A glutamate on a helix of the target, an ABM domain-containing protein from Actinomycetes, lies at the heart of the site considered here. Around it are arginines, a histidine and a stretch of leucine, valine and threonine side chains. The binder is a nanobody of 118 residues, numbered sequentially along its chain rather than by an antibody scheme. All structures and binding effects described here are computed, not measured.

Target sequence: MDRPCTLTSWRVLPGQVDAFLDTARQLAEVLRQLPGAPGNLTLIQSVEDPAVFHSIGWFHSEGELEAMRRDTAARQLLEHLVTLSAECRPSAHRVIYPDR

Starting nanobody: QVQLVESGGGLVQAGGSLRLSCAASGSSFSIGSMGWYRQAPGKQRDFLAVITRDGSTQYADSVKGRFTISRDNAKNTAYLQMNSLKVEDTAVYYCAAVQFEDDISRYWGQGTQVTVSS

Computed backbone of the complex, before any changes:
Amino acid sequence: MDRPCTLTSWRVLPGQVDAFLDTARQLAEVLRQLPGAPGNLTLIQSVEDPAVFHSIGWFHSEGELEAMRRDTAARQLLEHLVTLSAECRPSAHRVIYPDR
Amino acid sequence: QVQLVESGGGLVQAGGSLRLSCAASGSSFSIGSMGWYRQAPGKQRDFLAVITRDGSTQYADSVKGRFTISRDNAKNTAYLQMNSLKVEDTAVYYCAAVQFEDDISRYWGQGTQVTVSS
């Protein structure tokens, strides 16, 4: 029932949106390759402020989230997203209503 | 808690060079990427360069070829070598360090002023 997910809000630095999107695409691929964790990355962009994004990382268990946190490639890509952003606000959540 | 102290700023003539240093200290030294940024009055903070713990680098297009980031992991220090400085490089320069434990955290220095005169 309690599938973990991460919700991170980003405000991307001027001129860095293309690099941010490319980095996020690479992270999504790494998440899909993790053992026992076919993680998905959903990335949405604010229509009101094109520099504002929200990312949702989907995991099957706490163990799979921890595996992502220890993965060198995932860590480096997450660090890179932070470096391209003026602001980054991570938070952890549980899935209450899973989407189809 | 990680504290970052920038140094090496100052006044320099256009075409000149400066080397900025950013020393990290505190109770934790598990620092990942370190980066340099700048902010001119009335403008948003700009990304300049980042270096990962293993030495991989990336630069903003506006400074590529003129600025070089490096680090000394033994000293927990990052450097920014700035060459061929222009008046438009005038700004407060900030160092940042990213730490990744359970969650990702970023720490900022207080900034150092760089002024480029014509």
């Amino acid at each position: 029932m309690d599938r973990p997910c991460t919700l991170t809000s980003w405000r991307v630095l001027p001129g860095q949106v293309d690099a941010f999107l490319d980095t996020a695409r690479q992270l999504a691929e790494v998440l899909r390759q993790l053992p026992g964790a076919p993680g998905n990355l959903t990335l949405i962009q604010s229509v009101e402020d094109p520099a504002v994004f929200h990312s949702i990382g989907w995991f099957h268990s706490e163990g799979e989230l921890e595996a992502m946190r220890r993965d060198t490639a995932a860590r480096q890509l997450l660090e890179h997203l932070v470096t391209l952003s003026a602001e980054c606000r991570p938070s952890a959540h549980r899935v209450i209503y899973p989407d189809r | 808690q990680v504290q970052l102290v920038e140094s090496g700023g100052g006044l320099v003539q256009a075409g000149g060079s400066l080397r900025l240093s950013c020393a990290a200290s505190g109770s934790s030294f598990s620092i990942g990427s370190m980066g340099w940024y700048r902010q001119a009055p009335g403008k948003q903070r700009d990304f300049l360069a980042v270096i990962t713990r293993d030495g991989s680098t990336q630069y903003a297009d506006s400074v590529k070829g003129r600025f070089t980031i490096s680090r000394d992991n033994a000293k927990n220090t990052a450097y920014l070598q700035m060459n061929s400085l222009k008046v438009e490089d005038t700004a407060v320069y900030y160092c940042a360090a990213v730490q990744f434990e359970d969650d990702i955290s970023r720490y900022w220095g207080q900034g150092t002023q760089v002024t480029v005169s014509s």

That glutamate, the target's Glu79, is met by the binder's Ser33 in the CDR1 loop and by Val98 and Ile104 in CDR3. The framework also takes part: Tyr37 lies against the target's Leu13 and Thr83, Gln44 against its Pro14, and Phe47 against its Gln16 and Leu84. Every substitution is made in the nanobody, and each variant is compared with its parent, the best design up to that point.

We begin with G32S/S33G/F100Y/I104L. In CDR1, Gly32 grazes the target's Glu79 and Ser33 hydrogen-bonds to it. In CDR3, Phe100 rests on the target's Arg69, Arg75 and Leu78, and Ile104 on its Leu78, Glu79 and Val82. Predicted target engagement is greatly reduced relative to the parent. No reliable bound arrangement emerges. Losing the serine hydroxyl may contribute, but the substitutions cannot be judged separately.

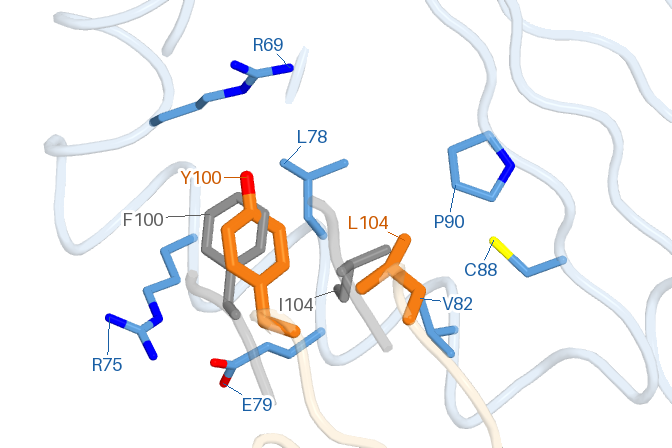
F100Y and I104L near the target's Arg69, Arg75, Leu78, Glu79 and Val82, with old side chains in gray, new ones in orange and target residues in blue. In every panel, a dashed line is a polar contact in that particular model; the text counts only contacts that most of the models share.

D102Y changes a CDR3 aspartate whose backbone hydrogen-bonds to the target's Arg69. With it in place, the target is predicted to be engaged far worse than by the parent, and the nanobody's placement becomes uncertain. Tyrosine has the same backbone groups, so the side chain probably matters through its charge or its influence on loop shape.

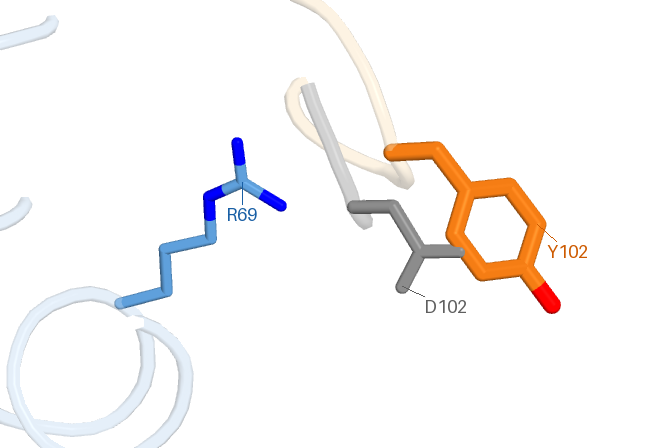
D102Y beside the target's Arg69.

G32D/V50T/F100L/D102N alters the residues facing the target's Glu79, Arg75, Leu78 and Arg69, along with CDR2's Val50, which touches the target's Thr83. In the model, this combination seems strongly unfavorable to binding. Its contacts cannot be assigned, although an aspartate placed near the target's Glu79 could plausibly repel it.

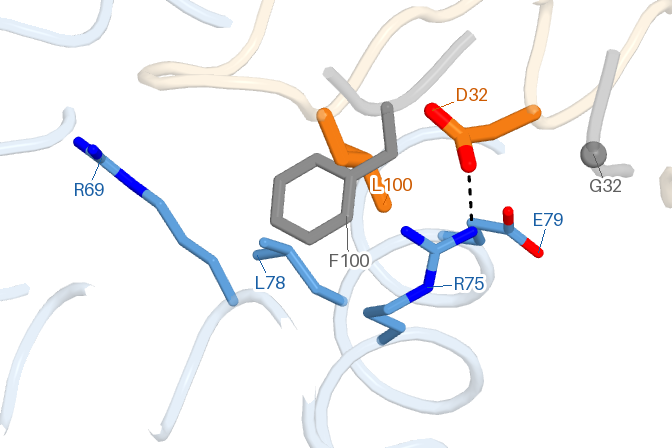
F100L and G32D with the target's Arg69, Arg75, Leu78 and Glu79.

D102L returns to the aspartate beside the target's Arg69, now with an aliphatic replacement. The binder carrying it is predicted to underperform the parent by a wide margin and has no well-defined position on the target. Leucine and tyrosine each remove a negative charge and add hydrophobic bulk, and either change may be unwelcome next to an arginine.

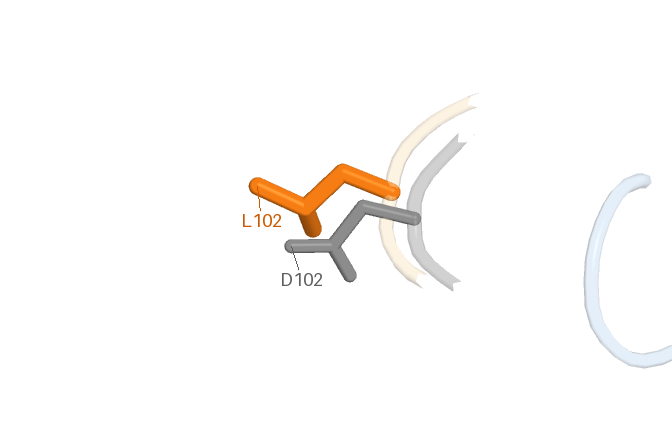
D102L, with no target residue near enough to be drawn.

S33Y/F100L/D102Y/I104V replaces the serine bonded to the target's Glu79 and the CDR3 residues lying along its Arg69, Arg75, Leu78 and Val82. The variant's computed affinity drops steeply, leaving no trustworthy complex to inspect. D102Y is damaging on its own, so we learn little about its companions.

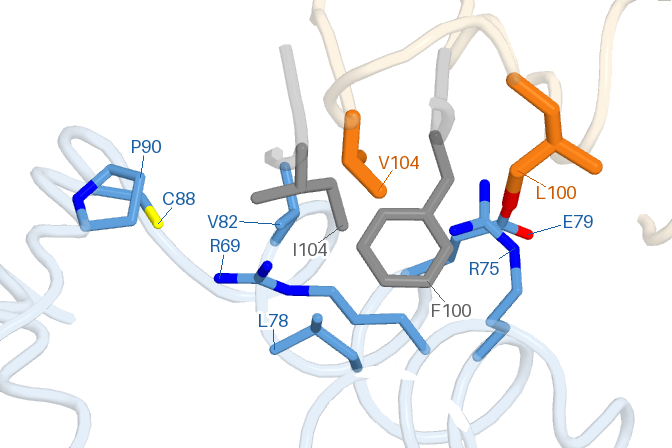
I104V and F100L among the target's Arg69, Arg75, Leu78, Glu79 and Val82.

Now consider F29D/T52R/D102E/D103R. Phe29 in CDR1 and Thr52 in CDR2 have no persistent target contact, while Asp102 meets the target's Arg69 through a backbone hydrogen bond and Asp103 meets it through a salt bridge. Relative to the parent, this set is predicted to favor complex formation, and it becomes the new parent.

Arg52 reaches the target's Gln76, Glu102 keeps the backbone bond, and the framework's Phe47 gains contact with the target's Thr83. Asp29 still has no lasting contact. Arg103 gives up the salt bridge and only brushes the target's Pro90, so that bridge appears dispensable in this setting. Glutamate preserves the charge that tyrosine and leucine remove at position 102, which may explain why it is accepted. No single substitution can be credited with the gain.

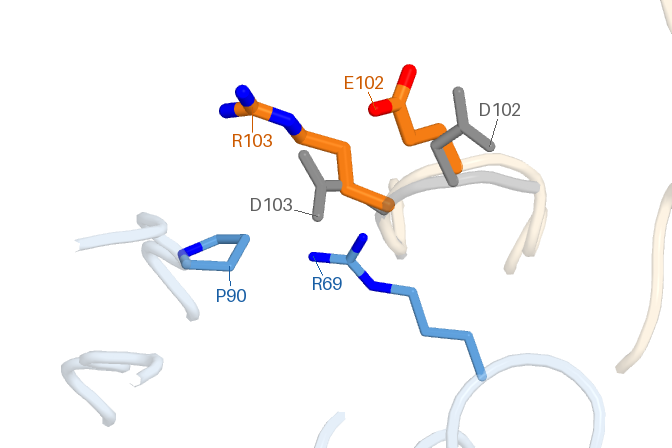
D102E and D103R with the target's Arg69 and Pro90.

G32H/D54E/F100Y/E102D is built on this new parent. Gly32 lies at the edge of the target's Glu79, CDR2's Asp54 hydrogen-bonds to its Gln76, and Phe100 and Glu102 both meet its Arg69. The computed effect is a large reduction in engagement, with no dependable binding geometry. Aspartate at position 102 is compatible with the starting complex, so suspicion falls more on the other substitutions.

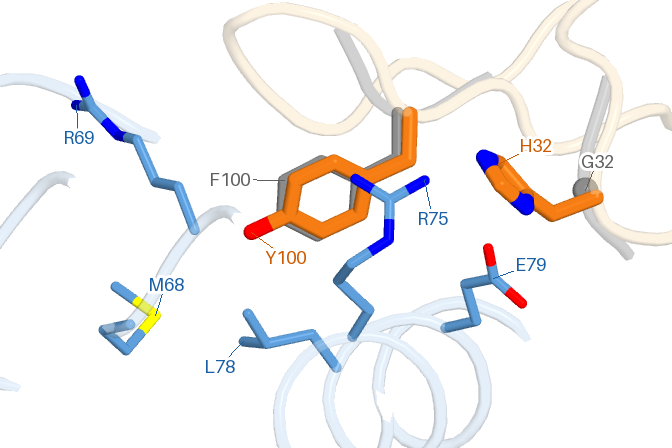
F100Y and G32H near the target's Met68, Arg69, Arg75, Leu78 and Glu79.

G32A/S33F/F100Y/R103M enlarges both CDR1 residues next to the target's Glu79, adds a hydroxyl to the ring on its Leu78, and replaces the arginine skimming its Pro90. With these in place, the target is expected to be engaged much less well than by the parent. The bound structure is unresolved. One possible cause is that Phe33 brings bulk where serine offers a hydrogen bond.

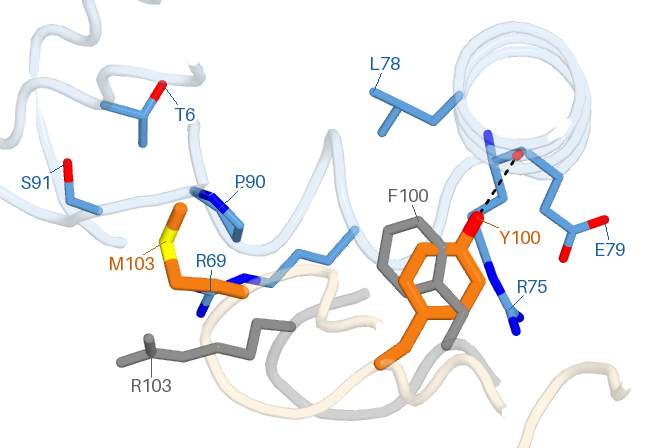
F100Y and R103M with target residues including Arg69, Arg75, Leu78 and Pro90.

G32K changes only the glycine that lightly touches the target's Glu79. Placed in the parent, it seems highly unfavorable to predicted binding, and no convincing complex forms in the model. A nearby opposite charge is therefore no guarantee of a useful salt bridge. Since every replacement of Gly32 so far accompanies a large loss, the loop may need glycine's small size or its unusual backbone freedom.

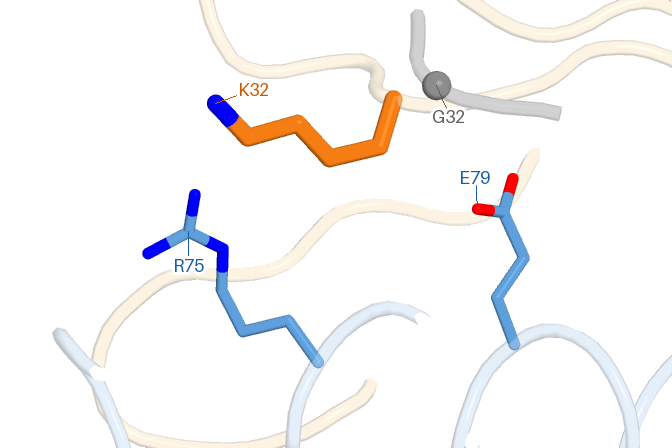
G32K beside the target's Arg75 and Glu79.

Q58S/F100Q/I104W/R106P spans CDR2 and CDR3. Gln58 hydrogen-bonds to the target's His80, Phe100 and Ile104 cover its Leu78, and Arg106 bonds to the backbone of its Val82, Ser85 and Ala86. This binder is predicted to fall far short of the parent and cannot be placed with confidence. Proline cannot donate arginine's hydrogen bonds and glutamine lacks an aromatic face, so there are several plausible causes.

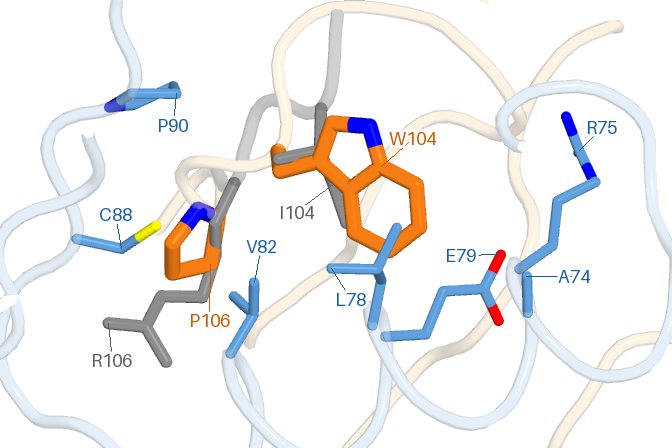
I104W and R106P, overlaid on the parent's pose, near the target's Leu78, Glu79, Val82 and Pro90.

In G32R/S33D/D54E/I104P, the outgoing Gly32, Ser33 and Ile104 all border the target's Glu79, and Asp54 bonds to its Gln76. The variant's predicted affinity decreases sharply, and its contacts are too uncertain to read. Arg32 resembles the lysine just tried, and Asp33 would set one carboxylate against another, but neither effect is isolated here.

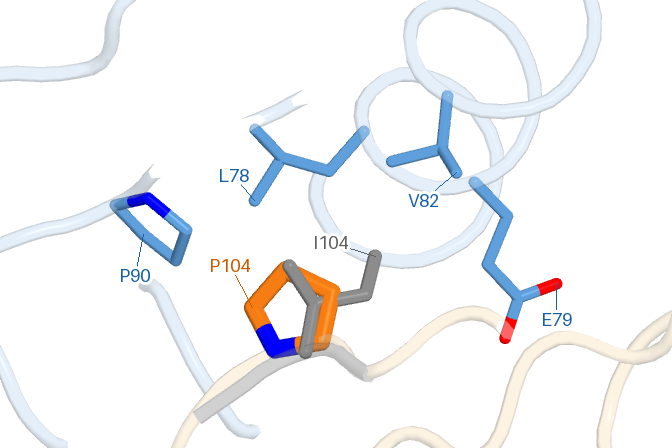
I104P, superimposed on the parent's pose, with the target's Leu78, Glu79, Val82 and Pro90.

R52T/F100Y/E102D/R106G restores the starting residues at positions 52 and 102, which touch the target's Gln76 and Arg69. It also alters the ring on the target's Leu78 and the arginine holding its backbone. Relative to the parent, the set is computed to disfavor complex formation strongly, and no clear binding mode remains. Removing the Arg106 side chain is a likely cost. F100Y keeps appearing in weaker predictions, but never alone.

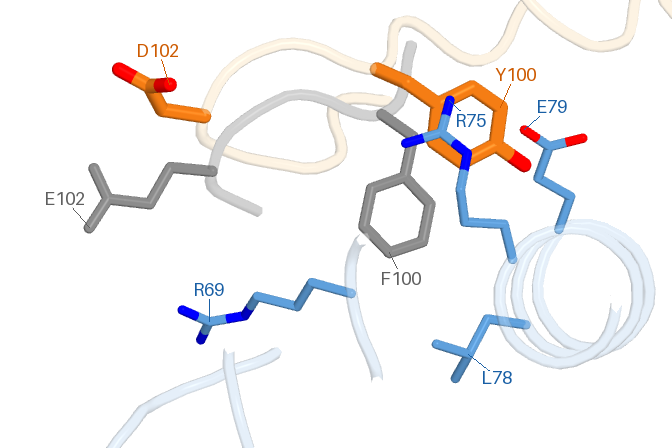
F100Y and E102D, laid onto the parent's pose, with the target's Arg69, Arg75, Leu78 and Glu79.

V50I/D54E/Q58L/F100W changes the CDR2 partners of the target's Thr83, Gln76 and His80, respectively, as well as the phenylalanine on its Arg69, Arg75 and Leu78. Modelled engagement is much reduced relative to the parent.

This time the contacts can be read. Ile50 still touches the target's Thr83, but Phe47 no longer does. Glu54 loses the bond to the target's Gln76, and Leu58 only skims its His80 and Leu84. Trp100 stays on the target's Arg75 and Leu78 but leaves Arg69 for Glu79, with which it forms a hydrogen bond. That new bond apparently does not offset the losses, which include polar contacts from CDR2.

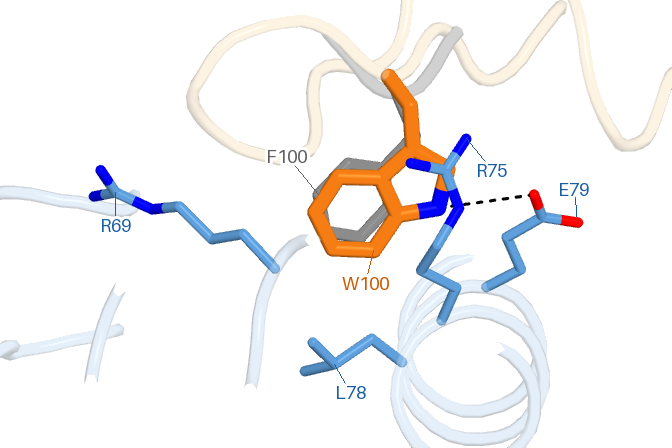
F100W among the target's Arg69, Arg75, Leu78 and Glu79.

Q58D replaces only the glutamine hydrogen-bonded to the target's His80. With it in place, the target is predicted to be engaged better than by the parent, and the substitution is carried forward. Asp58 lies against that histidine without the hydrogen bond, so the contacts alone do not explain the gain. A short, negatively charged side chain may suit an imidazole ring, particularly if the ring is partly protonated.

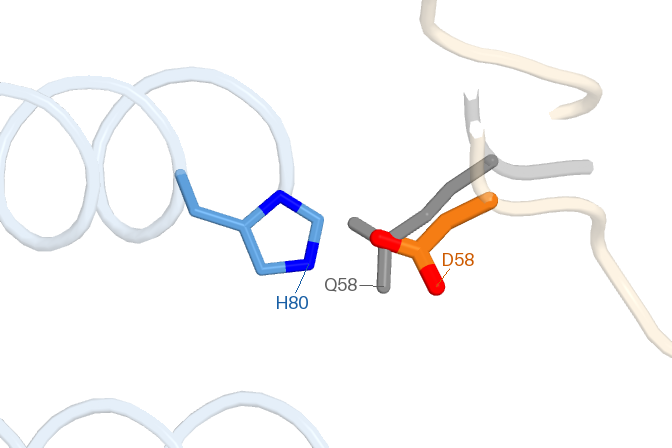
Q58D beside the target's His80.

S28T/V98I/I104P/S105T involves two serines, in CDR1 and CDR3, with no persistent target contact. Val98 touches the target's Glu79, and Ile104 its Leu78, Glu79 and Val82. In the model this set seems favorable to binding, and it becomes the parent.

Ile98 now spans the target's Glu79 and Val82, while Pro104 retains only Val82. Phe100 gains contact with the target's Glu79, and Arg103 settles against its Pro90. The larger isoleucine may make up for the smaller proline, which may in turn stiffen CDR3, though their contributions are not separated. Notice that I104P also belongs to an earlier variant with a large predicted loss: a poor combination need not condemn each member.

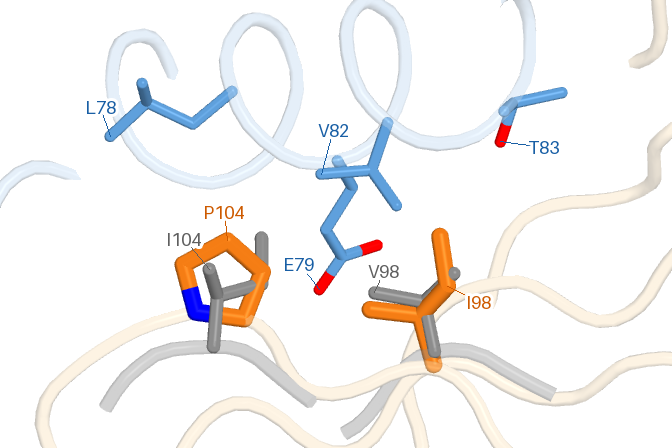
I104P and V98I with the target's Leu78, Glu79, Val82 and Thr83.

V50L lengthens the CDR2 side chain resting on the target's Thr83. The binder carrying it is predicted to roughly match the parent, so valine stays. Leu50 reaches the target's His80 as well as Thr83, which suggests that there is room here but little to gain by filling it.

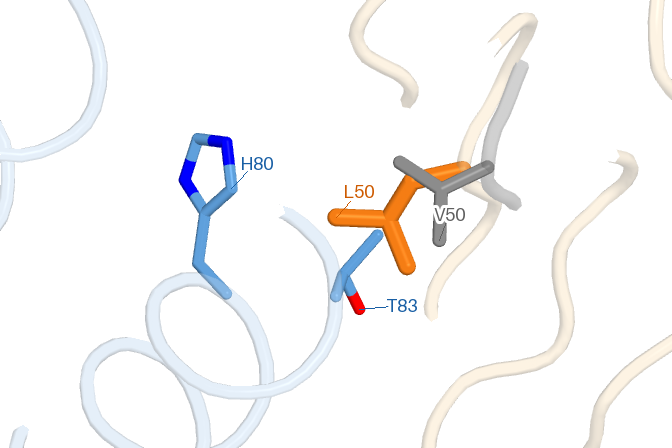
V50L next to the target's His80 and Thr83.

The best design overall carries S28T/F29D/T52R/Q58D/V98I/D102E/D103R/I104P/S105T. It is predicted to bind far better than the starting nanobody, and its interface is modelled with confidence.

Final nanobody: QVQLVESGGGLVQAGGSLRLSCAASGSTDSIGSMGWYRQAPGKQRDFLAVIRRDGSTDYADSVKGRFTISRDNAKNTAYLQMNSLKVEDTAVYYCAAIQFEERPTRYWGQGTQVTVSS

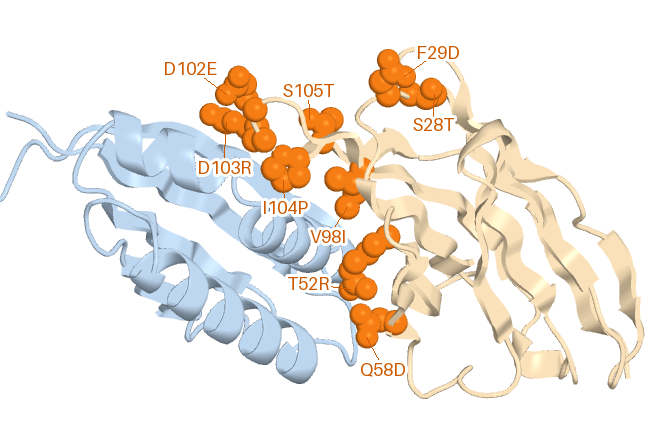
The whole final complex, with the target in pale blue, the binder in pale orange and the side chains that differ from the start as orange spheres.

The predictions favor a binder that covers the target's helical surface from Arg75 to Val82 with nonpolar CDR3 side chains, here Ile98, Phe100 and Pro104. Beside them, glycine at position 32 and serine at 33 offer the target's Glu79 a compact hydrogen-bonding partner. The binder's Arg106 holds the target backbone, while its aromatic Tyr37 and Phe47, never varied, join valine or leucine at position 50 around the target's Thr83.

At the edges, the favored side chains are charged. Asp58, the one gain traced to a single substitution, lies against the target's His80, to which Arg52 hydrogen-bonds in the final model. Asp54 bonds to the target's Gln76, Glu102 forms a salt bridge with its Arg69, and Arg103 contacts its Pro90. These last two are accommodated despite nearby like charges, the target's Glu66 and Arg69 respectively.

The predictions argue most directly against lysine at position 32 and against tyrosine or leucine at 102. They also counsel against replacing Ser33, Asp54, Phe100 or Arg106, although that evidence comes only from combined substitutions.